The target is a DUF3775 domain-containing protein: MAVLPIDSEELSAILLRLRAIMAREENDVPDPGGNPGDDEVSAALQDLPDDLSREEVVEEIEALNDDQQDALVALCWLGRGDYEAQEWESALAMANERHEGSTAEYLLSHPLVPEQIEEGWEMLRESGELE

The starting nanobody, numbered sequentially: QVQLQESGGGLVQPGGSLRLSCAASGSTSSIRIMGWYRQDPGKGRELVALIALNGNIKYAGSVKGRFTISRDNAKNTVYLEMSSLKPEDTAVYYCNAPTLIGDFTPRAFWGQGTQVTVSS

Modelled complex:
């Protein structure tokens, strides 16, 4: 059984901010501006404050305790397919063992991390591993 | 690249003790965590215990206080001392070594399993 040290509202907020930073850095998401009469596409990518910065997201992740930061990494690895849901404790243990340097920098270094964390979270929910 | 060999399973009466061993061989430099999962037929594997190079140990709640995990890093071997065994501890016990994996590579090595049966 897996227990996440981050509640679902907090995790959702972190994911939203990560997605926003990844979209602005133009990793794999096209620039939404270009349709002058269609605000729906622009609104999807600009629901967040215009002044959101990478440094603000780093500070948010760094404010989490070590267990919370390790859980984000382990969720990412689940979503990448490195671990199965039943192996959650192994993924979490590995994240703790490899906690070398900034978790925020690790998570922000890969454009697919928000999607991978979301997928890992869904894997835990669907498998019945979450309490 | 890594092979895990379990030993020490068997039949024991309730309240008895067993010691499981798991030796890793092959490309073992990537092994930082070793441990044990167990599985009843038709069910998923569940964690029993993990031990990391940094000394951190995790036990499943159902075995805490009865099982002790340890490792010999020079031999790449992990041990599970099981005491006060109960019928619900009956399972196939699998050795597990999660890996340090970058992008999209195999995740964990598993042994073939060793049967532990606790019955009168």
């Amino acid at each position: 059984m897996a227990v996440l040290p981050i509640d679902s509202e907090e995790l959702s907020a972190i994911l939203l901010r990560l997605r926003a930073i990844m979209a602005r850095e133009e990793n794999d998401v096209p620039d939404p501006g270009g349709n002058p009469g269609d605000d729906e596409v622009s609104a999807a990518l600009q629901d967040l404050p215009d002044d959101l910065s990478r440094e603000e997201v780093v500070e948010e992740i760094e404010a989490l305790n070590d267990d919370q930061q390790d859980a984000l990494v382990a969720l990412c690895w689940l979503g990448r397919g490195d671990y199965e849901a039943q192996e959650w404790e192994s993924a979490l243990a590995m994240a703790n063992e490899r906690h070398e340097g900034s978790t925020a920098e690790y998570l922000l270094s890969h454009p697919l991390v928000p999607e991978q964390i979301e997928e890992g979270w869904e894997m835990l929910r669907e498998s019945g591993e979450l309490e | 690249q890594v092979q895990l060999q379990e030993s020490g399973g068997g039949l024991v009466q309730p309240g008895g003790s067993l010691r499981l061993s798991c030796a890793a061989s092959g490309s073992t430099s990537s092994i930082r965590i070793m441990g044990w999962y167990r599985q009843d037929p038709g069910k998923g594997r569940e964690l029993v215990a993990l031990i990391a190079l940094n000394g951190n140990i995790k036990y499943a709640g159902s075995v805490k206080g009865r099982f002790t995990i340890s490792r010999d890093n020079a031999k790449n071997t992990v041990y599970l001392e099981m005491s006060s065994l109960k019928p619900e501890d009956t399972a196939v016990y699998y050795c597990n070594a999660p890996t340090l994996i970058g992008d999209f590579t195999p995740r964990a090595f598993w042994g073939q399993g060793t049967q532990v049966t606790v019955s009168s």

All structures and binding outcomes here are computed predictions, not measurements.

## Round 1: I33V

I33 in CDR1 rests against the target's helical residues A93, M94 and E97. Taken alone, the I33V variant is predicted to bind more tightly than the start, and becomes the template for further substitutions. Valine keeps those contacts, and binder Y37 gains a hydrogen bond to the target's S90 backbone. The smaller side chain may let the surfaces settle together.

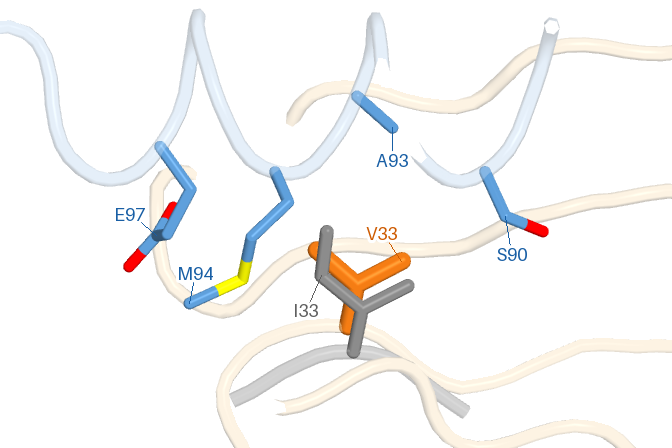
I33V, with the old side chain gray, the new one orange and target S90, A93, M94 and E97 blue. The close-ups each come from a single predicted structure, whose polar contacts are dashed; only those that persist from model to model count as bonds in the text.

## Round 2: L50K

L50 in CDR2 lies against target E89. The predicted outlook for L50K is strongly negative. No reliable complex emerges; burying a charge may cost more than the nearby glutamate repays.

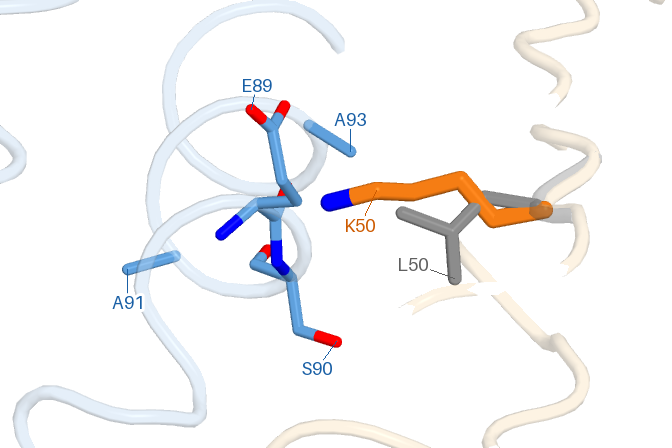
L50K, overlaid on the template's pose, near target E89 and S90.

## Round 3: N96R

Binder N96 in CDR3 hydrogen-bonds to target S90. N96R leaves predicted binding about the same, and the template stays. The pose shifts, with arginine forming a salt bridge to target E87 and bonding to the D82 backbone. Binder V33 loses its packing against target A93 and M94, which may cancel the gain.

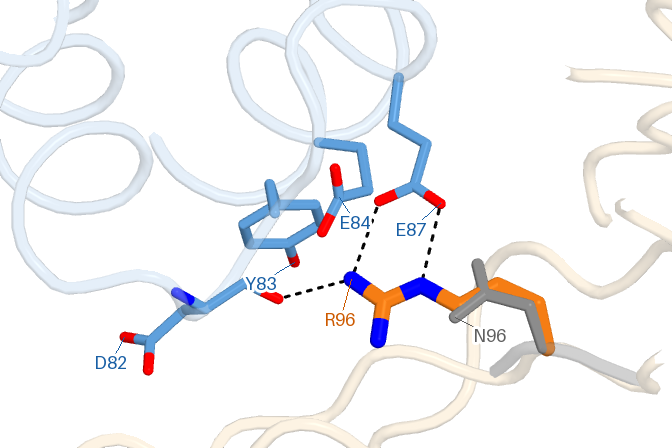
N96R near target D82 and E87, with the old binder overlaid on the new pose.

## Round 4: N54D, T99L, P106R

N54 in CDR2 hydrogen-bonds to target N96 and E97. In CDR3, T99 grazes target Y83 and M94, and P106 sits against target D82 and Y83. Together, the substitutions are predicted to strongly disfavor binding. The binder finds no convincing placement. Aspartate beside target E97 could be repelled, but its effect is not isolated.

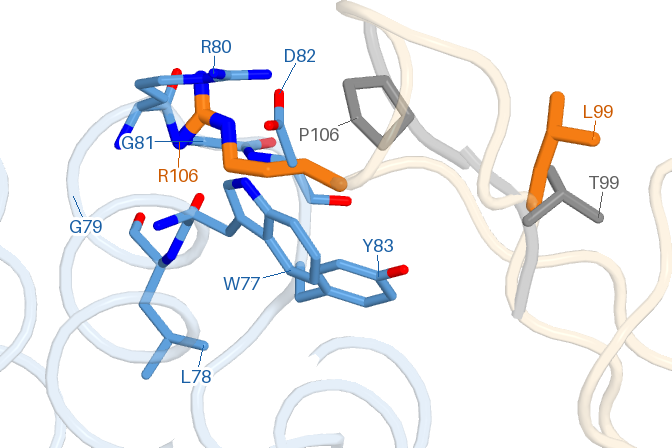
P106R and T99L, overlaid on the template's pose, near target W77, D82 and Y83.

## Round 5: K58Y

K58 in CDR2 forms a salt bridge with target E89. When introduced into the template, K58Y severely impairs modelled binding. The pose is uncertain, plausibly because tyrosine cannot replace the charge pairing.

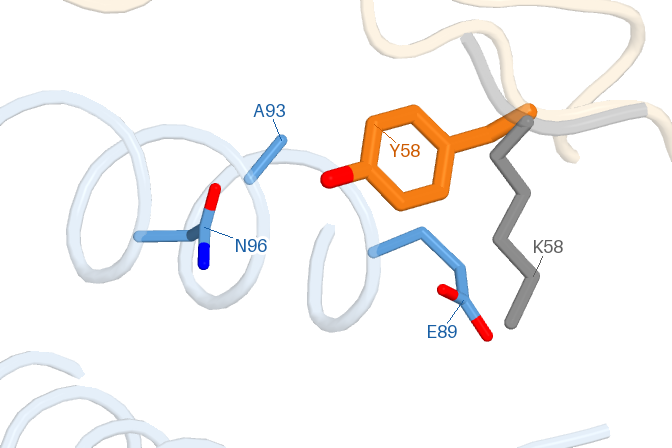
K58Y near target E89, A93 and N96.

## Round 6: L53S, L100M, A108P

L53 in CDR2 brushes target E97. In CDR3, L100 contacts target W77 and R98, and A108 contacts target Y83. For this combination, the computed verdict is unfavorable. S53 hydrogen-bonds to target E97, M100 moves to target M94, and P108 makes only glancing contacts. Lost CDR3 packing may outweigh the new bonds.

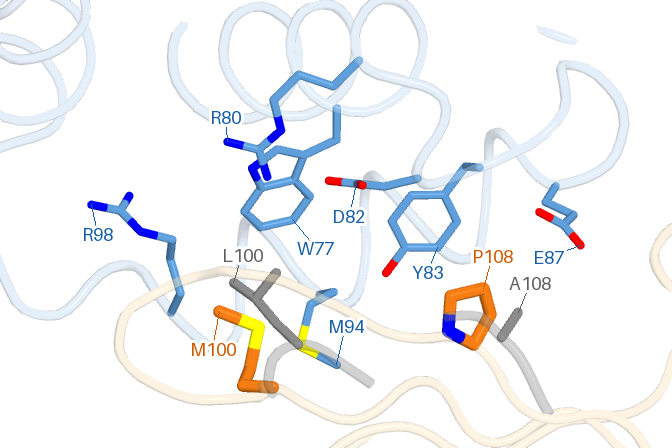
L100M and A108P near target W77, Y83, M94 and R98.

## Round 7: A52K, N96I, T99N

A52 in CDR2 skims target E97, binder N96 bonds to target S90, and T99 lightly contacts target Y83 and M94. The variant is predicted to bind far less tightly than the template. It has no dependable pose; crowding by lysine and a lost hydrogen bond are both possible causes.

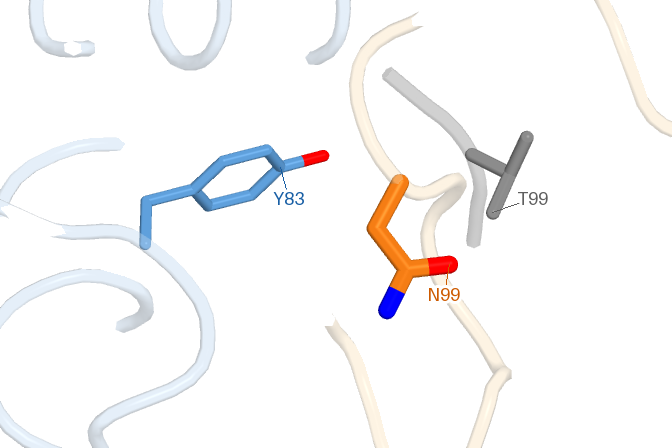
T99N, overlaid on the template's pose, near target Y83.

## Round 8: R32W, V33F, T105W

R32 in CDR1 lies along target M94 and pairs with E97, where binder V33 also packs. T105 in CDR3 just reaches target D82. The modelled outlook is strongly negative. No clear pose results, perhaps because the aromatic rings crowd the helix while the salt bridge disappears.

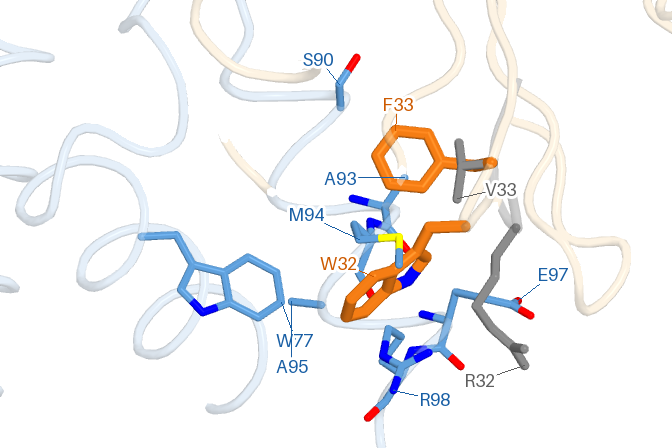
R32W and V33F, overlaid on the template's pose, near target A93, M94 and E97.

## Round 9: F104G

F104 in CDR3 has no lasting contact with the target. F104G is expected to make a tighter binder, and joins the template. Glycine makes no steady contact either, so contacts do not explain the gain. It may let the loop adopt a more suitable shape.

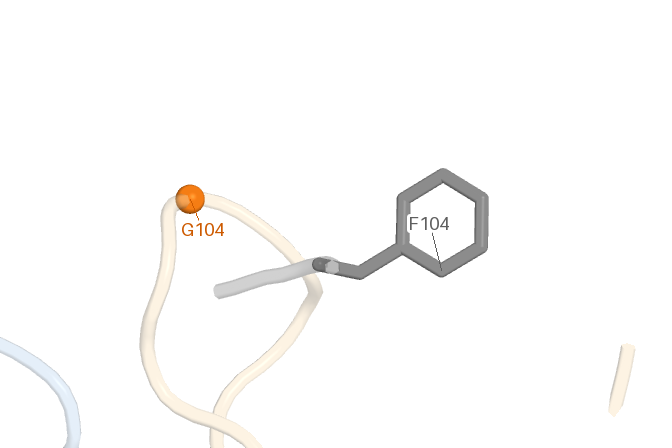
F104G, with the old binder overlaid on the new pose and no target residue close enough to draw.

## Round 10: L50Q, L53P, R107L

L50 contacts target E89, the L53 backbone bonds to target E97, and R107 in CDR3 grazes target D82 and Y83. Together, these substitutions strongly disfavor predicted binding. The complex is unresolved. Proline lacks a backbone NH and glutamine makes a packing site polar; either could contribute.

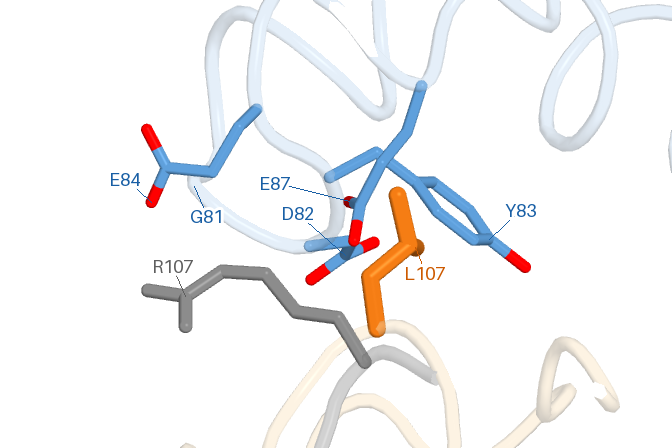
R107L, overlaid on the template's pose, near target D82 and Y83.

## Round 11: K58D, T99W, R107Q

K58 pairs with target E89, the T99 backbone now bonds to target Y83, and R107 skirts target D82 and Y83. When introduced together, the substitutions greatly impair computed binding. No trustworthy pose remains. Repulsion between binder D58 and target E89 is plausible, as is crowding by tryptophan.

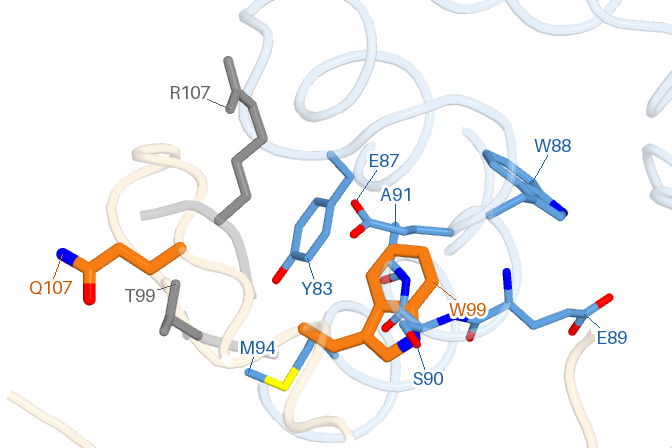
T99W and R107Q, overlaid on the template's pose, near target Y83, E87 and M94.

## Round 12: K58Y

K58Y returns on the template carrying G104, where K58 still pairs with target E89. The predicted verdict is strongly unfavorable. This time tyrosine is placed against that glutamate, suggesting that packing alone cannot replace the lysine's charge.

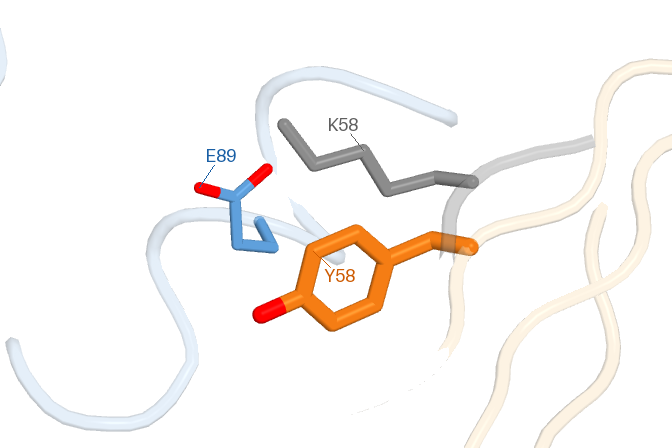
K58Y beside target E89.

## Round 13: V33F, L50E, N54S

V33 meets target A93, M94 and E97, L50 meets target E89, and N54 bonds to target N96 and E97. The variant is expected to bind much less tightly than the template. Without a credible pose, the candidate causes are bulk at 33, charge repulsion at 50 and shorter reach at 54.

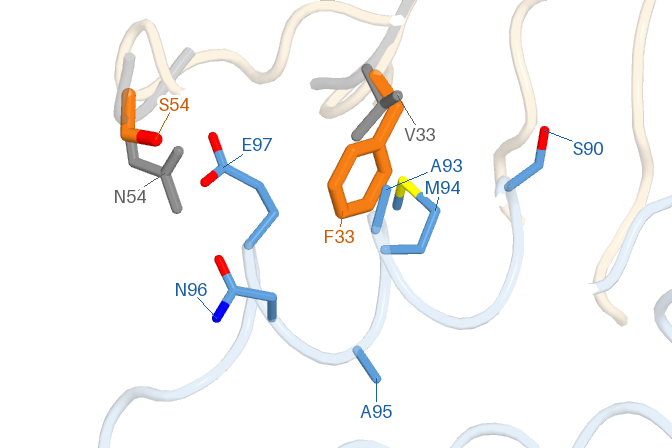
V33F and N54S, overlaid on the template's pose, near target A93, N96 and E97.

## Round 14: L53S

L53 bonds to target E97 through its backbone. The computed outlook for L53S alone is negative. Serine keeps that bond and adds one from its side chain, but binder Y37 loses its bond to the target's S90 backbone. The added bond may gain little over bonding to water.

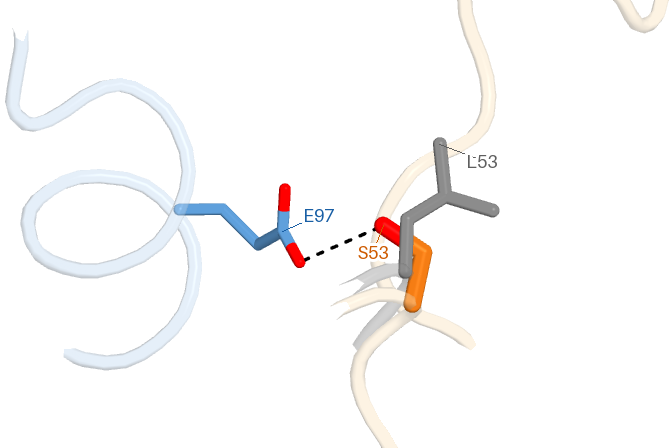
L53S beside target E97.

## Round 15: A108P

A108 now only brushes target E87. A108P alone is predicted to make a looser binder. Proline grazes target D82, while binder R32, V33 and Y37 lose contacts with target M94, E97 and S90, respectively. The stiffer loop may transmit a shift across this template's interface.

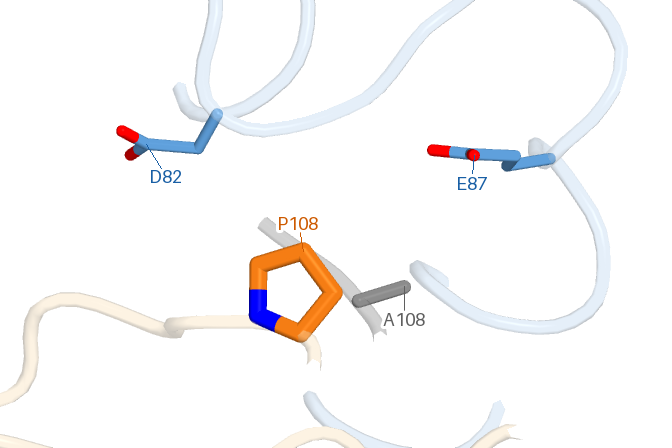
A108P near target D82 and E87.

## Round 16: R32K, T99R, L100G

R32 pairs with target E97, the T99 backbone bonds to target Y83, and L100 rests on target M94. Together, the substitutions disfavor modelled binding. R99 gains a salt bridge to target D82, but K32 lacks the one to target E97, and G100 retains little contact. The losses probably outweigh the new pairing.

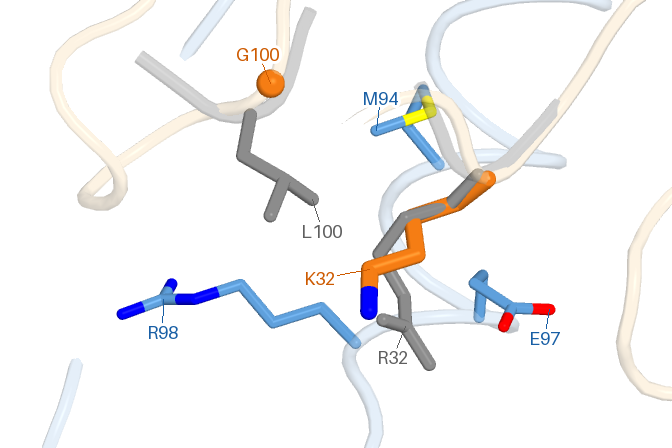
R32K and L100G near target M94, E97 and R98.

## Round 17: P98N, R107K, A108P

P98 in CDR3 sits against target Y83, S90 and M94. R107 lightly touches target D82 and Y83, and A108 skims target E87. When introduced together, the substitutions greatly improve predicted binding, and all enter the template.

N98 hydrogen-bonds to target Y83 while keeping contact with M94, P108 packs against the same tyrosine, and K107 has no steady partner. Binder L50 regains contact with target S90, although W110 loses its hydrogen bond to target E87. Since A108P alone is unfavorable, the other substitutions may reshape the loop to accommodate it; none can be credited individually.

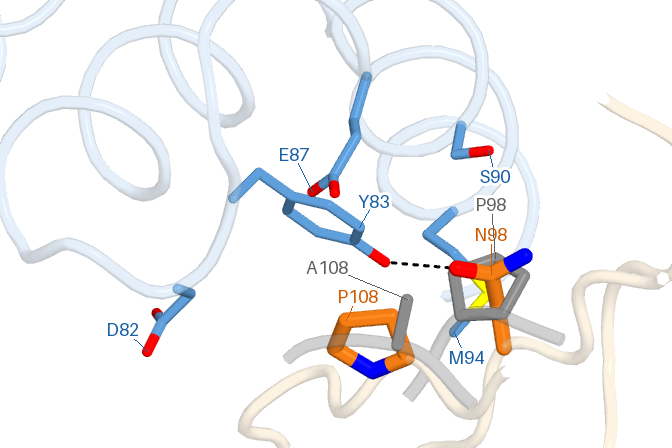
P98N and A108P near target Y83, S90 and M94.

## Round 18: R32Y

R32 packs along target M94 and E97, engaging both the charge and the backbone of E97. For R32Y, the computed verdict is strongly unfavorable. Tyrosine keeps the packing and reaches target R98, but loses the polar interactions. Binder L53 and N54 also lose hydrogen bonds, suggesting that arginine helps position CDR2.

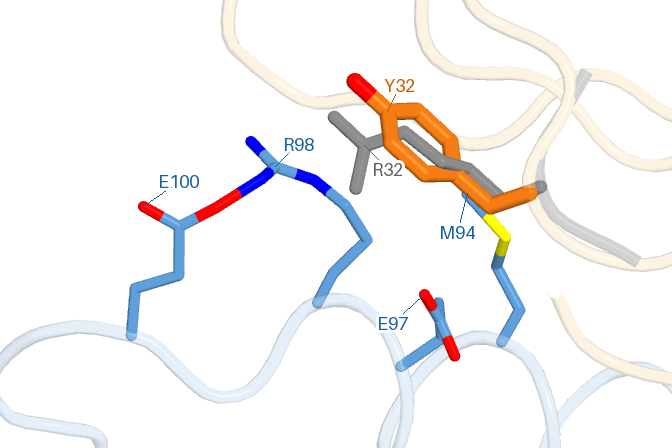
R32Y near target M94, E97 and R98.

## What the predictions favor

The best design comes from round 17, carries I33V, P98N, F104G, R107K and A108P, and is predicted to bind far better than the start: QVQLQESGGGLVQPGGSLRLSCAASGSTSSIRVMGWYRQDPGKGRELVALIALNGNIKYAGSVKGRFTISRDNAKNTVYLEMSSLKPEDTAVYYCNANTLIGDGTPKPFWGQGTQVTVSS

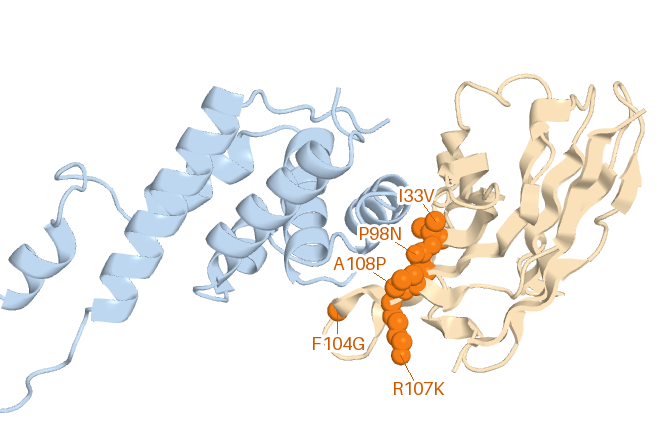
The final complex, with the target pale blue, the binder pale orange and side chains that differ from the start as orange spheres.

Around target A93 to E97, the predictions favor arginine at binder position 32 for its salt bridge, compact valine at 33, and leucine over serine at 53. Binder N54 and N56 supply hydrogen bonds to target N96.

Near target E87 to S90, they favor hydrophobic leucine at 50 and lysine at 58, although the lysine's salt bridge is not among the final model's contacts. Binder Y37 and N96 bond to target S90, while framework L47 and W110 add packing.

In CDR3, they favor glycine at 104 and the combination of N98, K107 and P108, which offers target Y83 both a hydrogen bond and a ring to pack against. Binder L100 and P106 add nonpolar contact.

The predictions argue against lysine at 50 and tyrosine at 32 or 58. Bulk at 33 and acidic residues facing target E89 or E97 also look best avoided, though that evidence comes only from combined substitutions.